Designing a minibinder against an EfeO-type cupredoxin-like domain

The target is an EfeO-type cupredoxin-like domain-containing protein from Pseudomonadota.

Target sequence: MFKTLAPCVMLVLLAACGKQGAAPAAVATAPAIPVVNVGVNDEACEPMQLTVKRGKTQFLIKNNSARAVEWEILKGVYVVEERENIAPGFSQKLTAKLEPGKYEMTCGLLSNPHGVLIVE

Starting binder sequence: QQRQQQLRFMEDQMLLQLQRAKFRALRKLKDAAEAAGASAEELKEGEDRILQAFARMEQAIKQMFAQLMAQ

Folding the sequences together gives this model.
């Protein structure tokens, strides 16, 4: 088929630009999963150390760098959870259930220093 | 200017793929070690070998692109 760079009907994606009311009203029966913001800049994690409670946490991962990046939670040298290919300026969500312990976060490519993620 | 931007993009893509390959290799090592009943010391030795190999490959990629950008 044809490989065109033409941004044909991709304009439909712009429909998500509206702001939703931050209406509350909520889920009354269960506690909300904690939400934590994490940034990736060109050099490091923002913040470089993060503490969360055991159990489920939703990470909102914002790529503030000029590169496409990956974000991983590591235990030792092994990936526990990840989001791949976060485009510059974009965010992704990751809900992870974590046991207590000391983890690392990879924020960006290879040589960027790892952040510390402490689960209590 | 445009050439340097293209070279930086190519370098970033190679490093990204290298990072993915490293984590795949580590996962395969762990799975094989568990299946074989390897000791913690044997697993750590394998991990260190993999990490060293990928660190050398990363440096080789970075050096290659540094030379290309200097031309």
């Amino acid at each position: 088929m044809f490989k065109t760079l033409a941004p044909c009907v991709m304009l439909v994606l712009l429909a998500a630009c509206g702001k939703q009311g931050a209406a509350p009203a909520a889920v009354a029966t269960a506690p909300a999963i904690p939400v934590v913001n994490v940034g990736v800049n060109d050099e490091a994690c923002e913040p470089m150390q993060l503490t969360v409670k055991r159990g489920k946490t939703q990470f909102l991962i914002k790529n503030n760098s000029a590169r496409a990046v990956e974000w991983e939670i590591l235990k030792g040298v092994y990936v526990v959870e990840e989001r791949e290919n976060i485009a510059p300026g974009f965010s992704q969500k990751l809900t992870a259930k974590l046991e207590p312990g000391k983890y690392e976060m990879t924020c960006g490519l290879l040589s960027n220093p790892h952040g510390v993620l402490i689960v209590e | 200017q445009q050439r340097q931007q293209q070279l930086r993009f190519m370098e970033d893509q190679m490093l990204l793929q290298l990072q993915r390959a490293k984590f795949r290799a580590l996962r395969k090592l762990k799975d094989a070690a568990e299946a074989a009943g390897a000791s913690a010391e044997e697993l750590k030795e394998g991990e260190d070998r993999i990490l060293q190999a990928f660190a050398r490959m990363e440096q080789a990629i970075k050096q290659m692109f540094a030379q290309l950008m200097a031309q």

Nothing here has been measured: every structure and outcome is a prediction.

1. Problem: In the starting binder, K22 has no stable partner, while F23 rests on target L74 and V79. What does K22→S/F23→N do? Solution: The pair is expected to enhance affinity greatly, and it becomes the baseline for the next step. N23 stays against target V79 and hydrogen bonds to target E72, while S22 grazes target L110. A small amide may suit the acidic E72 better than a phenyl ring, though this step cannot separate the two mutations.

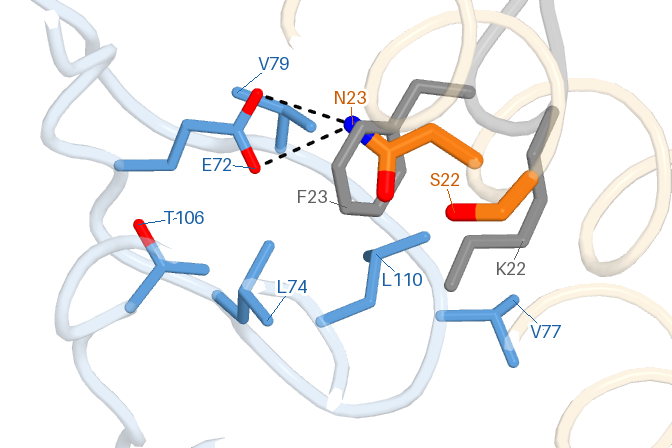
F23→N/K22→S near target E72, L74, V79 and L110, with old side chains gray, new ones orange and target residues blue. In every panel, a dashed line is a polar contact in that particular model; a bond that most other predictions lack is treated as absent in the text.

2. Problem: Binder R27 leans on target Y78. Binder E58 lies against target L109 and L110, hydrogen bonding to the L110 and S111 backbone and the S111 side chain. What follows from R27→E/E58→L? Solution: By the model, this variant is far less likely to bind, and the baseline stays. It cannot be placed reliably on the target. Leucine cannot make the hydrogen bonds of E58, a plausible cause, but the charge reversal at 27 may contribute.

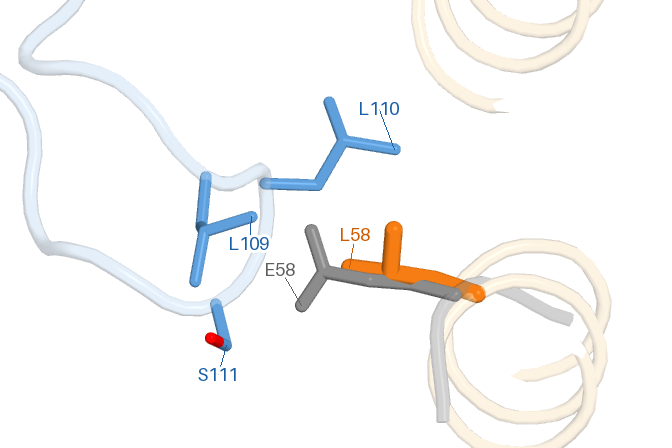
E58→L, overlaid on the baseline pose beside target L109, L110 and S111.

3. Problem: Binder R20 forms a salt bridge with target E70. How does R20→N fare? Solution: Expected affinity hardly changes, and R20 stays. N20 only brushes target E70, E82 and E84, so the salt bridge appears dispensable.

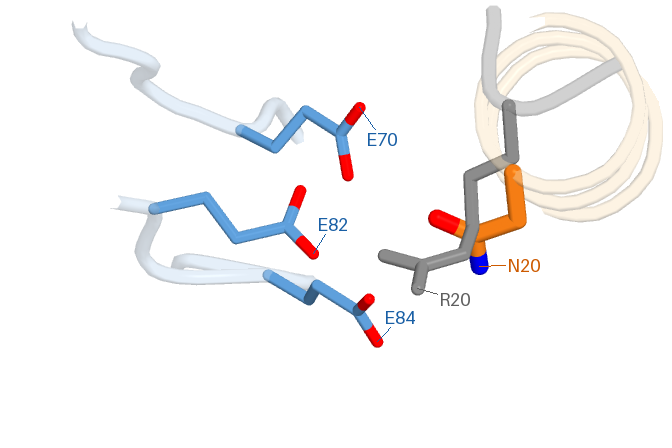
R20→N beside target E70, E82 and E84.

4. Problem: Binder E11 and D12 both form salt bridges with target R67, and D12 also hydrogen bonds to the backbone of target A68. Binder L18 touches target L110. What about E11→Q/D12→W/L18→F? Solution: This is expected to be a much weaker binder and is dropped. No dependable pose emerges. Removing both acidic partners of R67 may be responsible, as may the two bulky rings.

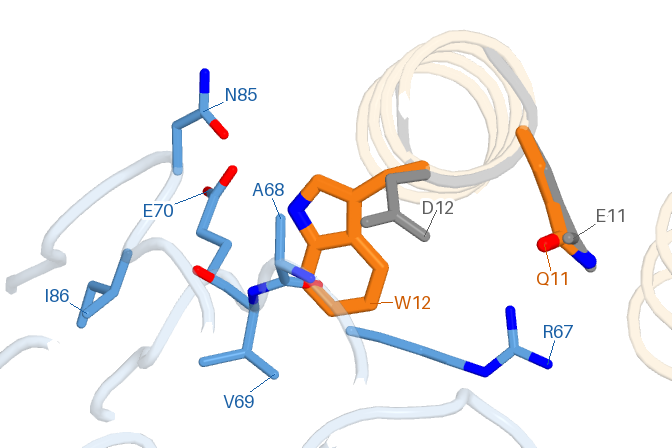
D12→W/E11→Q, overlaid on the baseline pose near target R67, A68 and N85.

5. Problem: Binder R20 still pairs with target E70. What happens with R20→H? Solution: The model finds it about as likely to bind, so the baseline is unchanged. H20 hydrogen bonds to target E70 and rests on target E84. This acidic patch seems to accept several polar side chains.

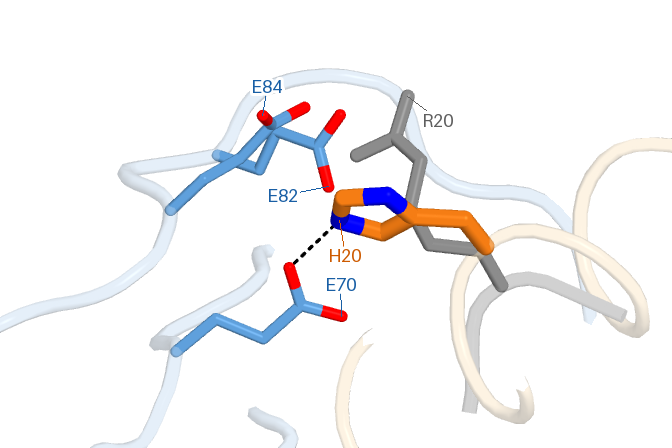
R20→H beside target E70, E82 and E84.

6. Problem: Binder Q1 at the chain's start, Q6 in helix 1 and A53 in helix 2 make no lasting target contact. What does Q1→N/Q6→M/A53→E do? Solution: It is expected to enhance affinity, and all three mutations join the baseline. The new residues make no lasting contact either, so the interface does not explain the gain.

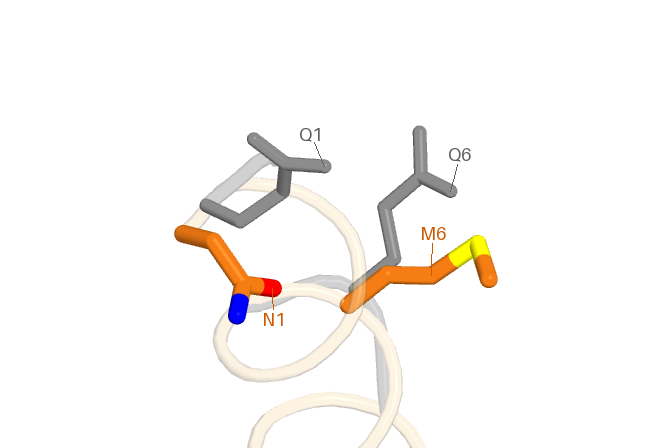
Q1→N/Q6→M, with no target residue near enough to draw.

7. Problem: Binder L15 grazes target R67 and L109, binder S22 grazes target L110, and binder E58 hydrogen bonds to the target's L110–S111 loop. How does L15→M/S22→I/E58→F compare? Solution: It is expected to reduce affinity sharply and is not kept. I22 and F58 both meet that loop, while M15 has no stable partner. The hydrogen bonds at 58 are gone, and nonpolar contact may be a poor substitute.

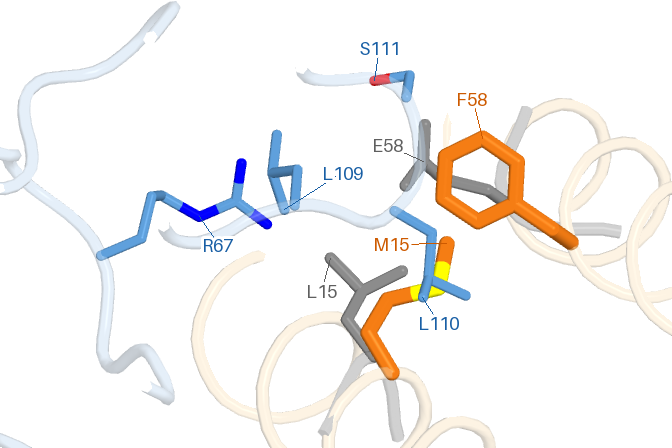
E58→F/L15→M near target R67, L109, L110 and S111.

8. Problem: Binder D12 engages target R67 and A68, binder N23 bonds to target E72, and binder E58 to target L110 and S111. What comes of D12→E/N23→V/E58→I? Solution: Binding is far less likely by the model, so the baseline stands. With no trustworthy pose, the cause is uncertain. E12 keeps its charge, but the valine and isoleucine side chains cannot hydrogen bond, which probably costs two polar anchors.

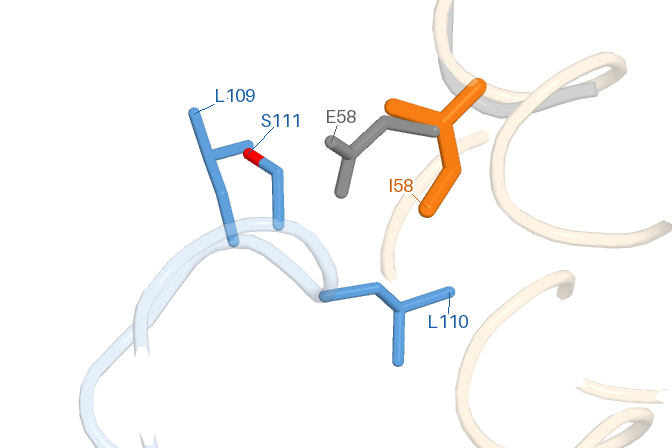
E58→I, overlaid on the baseline pose beside target L109, L110 and S111.

9. Problem: Binder Q19 hydrogen bonds to the target's E72 side chain and E70 backbone, and binder D31 to target Y78. What does Q19→R/D31→Y change? Solution: Predicted affinity is much the same, and neither mutation is kept. R19 forms a salt bridge with target E72, while Y31 has no steady contact. The new charge pair may offset the lost hydrogen bonds.

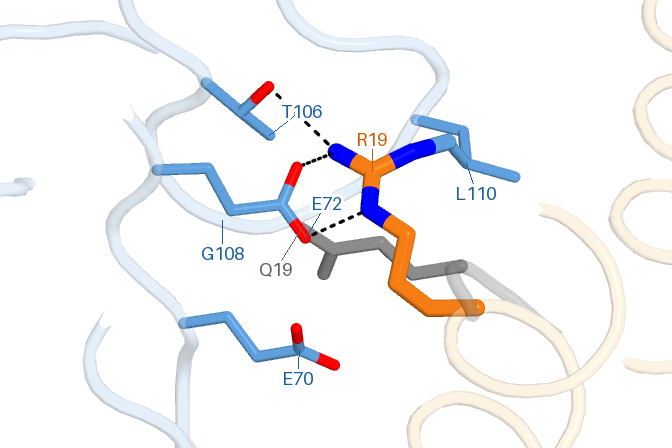
Q19→R among target E70, E72 and L110.

10. Problem: Binder S22 brushes target L110, and binder D31 bonds to target Y78. What happens with S22→K/D31→E? Solution: The variant is expected to be an equally strong binder, roughly, and the baseline stays. K22 lies against target L110, and E31 loses the bond to Y78. Restoring lysine at little apparent cost suggests that F23→N supplies most of the gain in step 1.

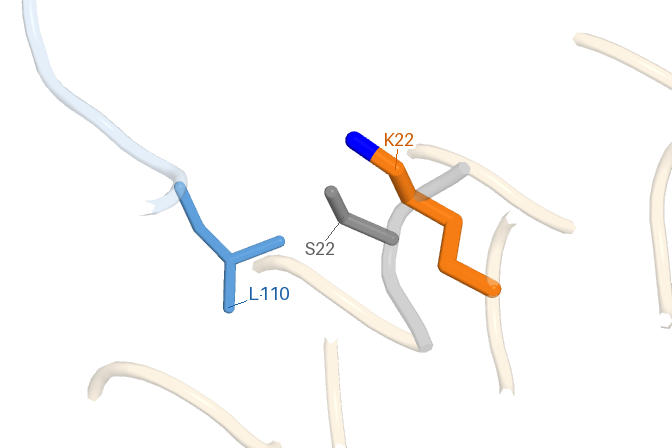
S22→K beside target L110.

11. Problem: Binder Q13 hydrogen bonds to target N85, binder E58 holds the target's L110–S111 loop, and binder K62 sits near the like charge of target R67. How does Q13→M/E58→D/K62→I fare? Solution: The model rates it much less likely to bind, and it is discarded. Its placement is unreliable. Aspartate keeps the charge at 58 but may be too short to reach the loop, although the other mutations could share the blame.

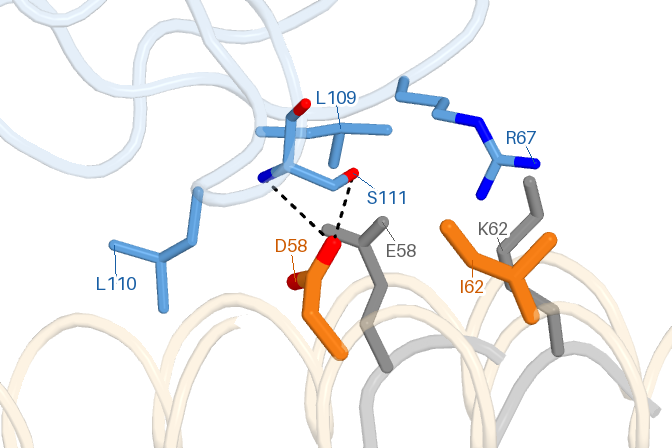
E58→D/K62→I near target R67, L109, L110 and S111.

12. Problem: Binder K62 remains close to target R67. What does K62→V do alone? Solution: A stronger binder is expected, and it becomes the baseline. V62 only skims R67, so the gain probably comes from relieving repulsion between positive charges. This holds even though binder D12 loses its salt bridge to R67 and binder Q13 its hydrogen bond to target N85.

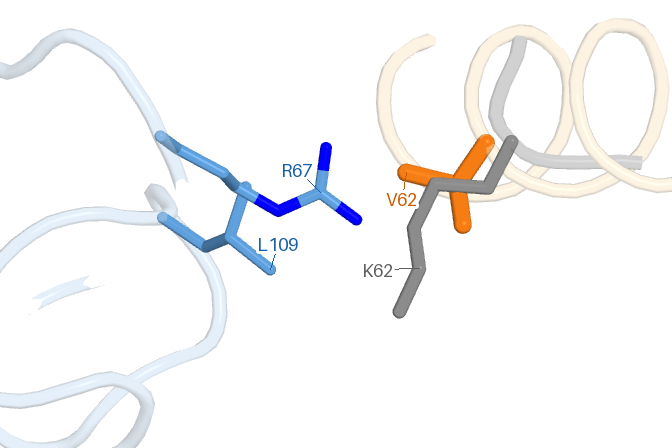
K62→V near target R67 and L109.

13. Problem: Binder L16 nestles among target A68, V69, E70 and N85. Binder R20 pairs with target E70 and E84, and binder L26 covers target V77 and Y78. What about L16→Q/R20→Y/L26→N? Solution: The set is expected to reduce affinity greatly and is left behind. Q16 and Y20 hydrogen bond to target N85 and E84 respectively, and N26 retains only V77. Since position 20 tolerates other changes, losing the leucines' packing is the likelier cause.

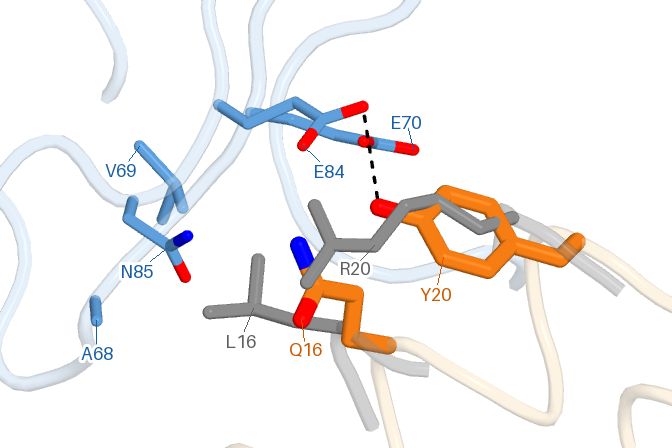
L16→Q/R20→Y near target A68, V69, E70, E84 and N85.

14. Problem: Binder Q19 bonds to target E70 and E72. Binder E47 rests on target V77 and Y78, hydrogen bonding to the latter. What follows from Q19→N/E47→W? Solution: By the model, binding becomes far less likely, and the baseline holds. N19 touches only target E70, and W47 only target V77. The shorter amide may fall short of its partners, and tryptophan does not replace the bond to Y78. Either loss could matter.

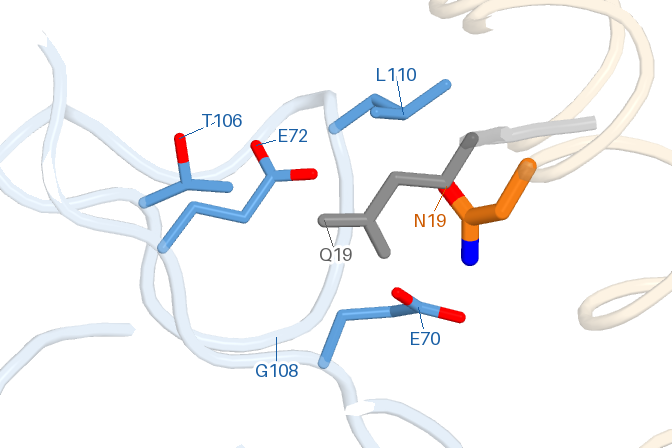
Q19→N among target E70, E72 and L110.

15. Problem: Binder L15 lightly contacts target R67 and L109, while binder E58 bonds to target L110 and S111. How does L15→R/E58→L compare? Solution: It is expected to be a far weaker binder and is rejected. R15 hydrogen bonds to the backbone of target A68 but brings positive charge near R67. L58 touches L110 without any hydrogen bond. Repulsion and lost bonding probably both count.

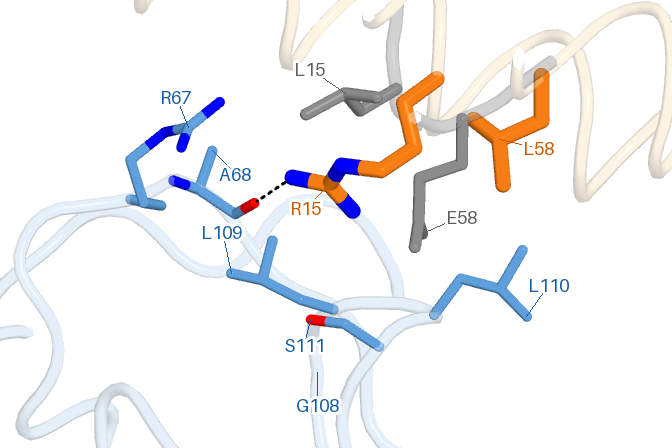
L15→R/E58→L near target R67, A68, L109, L110 and S111.

16. Problem: Binder L16 sits against target A68–E70 and N85, binder N23 bonds to target E72, and binder E47 to target Y78. What does L16→Y/N23→Q/E47→F do? Solution: These mutations are expected to reduce affinity steeply, so none is kept. Q23 preserves the contacts of N23, but Y16 shifts toward target E84, keeping only E70 of its old partners, and F47 loses Y78. That points to the two aromatic replacements as the likelier cause.

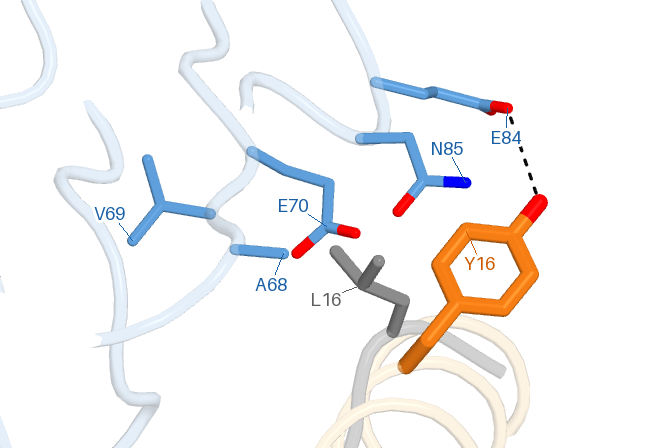
L16→Y near target A68, V69, E70, E84 and N85.

17. Problem: Binder Q13 grazes target N85, binder L16 spans target A68–E70 and N85, and binder E47 contacts target V77 and Y78. What comes of Q13→M/L16→M/E47→R? Solution: The variant is much less likely to bind, by the model, and the baseline stays. M13 has no stable partner, and M16 keeps only N85. R47 gives up Y78 for a salt bridge to target E104 and a backbone hydrogen bond to target G76, which apparently cannot make up for the losses.

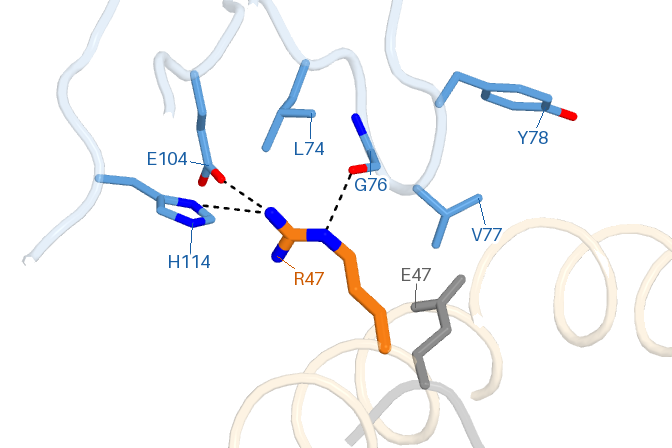
E47→R near target G76, V77, Y78 and E104.

The best design is the baseline from step 12, carrying Q1→N/Q6→M/K22→S/F23→N/A53→E/K62→V. It is expected to be a far stronger binder than the starting design, and its interface is predicted with confidence.

Final binder sequence: NQRQQMLRFMEDQMLLQLQRASNRALRKLKDAAEAAGASAEELKEGEDRILQEFARMEQAIVQMFAQLMAQ

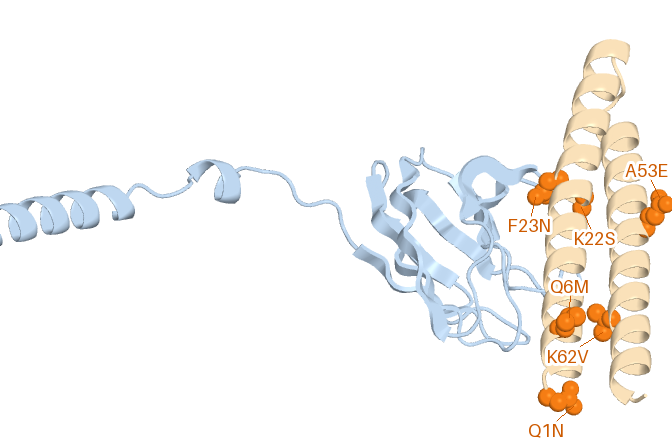
The final complex, with the target pale blue, the binder pale orange and side chains that differ from the start as orange spheres.

For this target, the predictions favor well-placed hydrogen bonds supported by leucine packing. On binder helix 1, that means acidic E11 and D12 near target R67, L16 against target A68–E70 and N85, the amides Q19 and N23 facing target E72, and L26 on target V77 and Y78. Arginine also seems acceptable at 19, and position 20 takes arginine, asparagine or histidine. On binder helix 2, they favor E47 for target Y78, E58 for the target's L110–S111 loop, and an uncharged valine at 62.

The predictions argue against positive charge near target R67, nonpolar replacements for the hydrogen bonding side chains, and shorter side chains at binder positions 19 and 58. Every variant that replaces binder D12, L16, E47 or E58 is expected to bind far more weakly. Those changes always come with other mutations, so the share of each position remains an inference.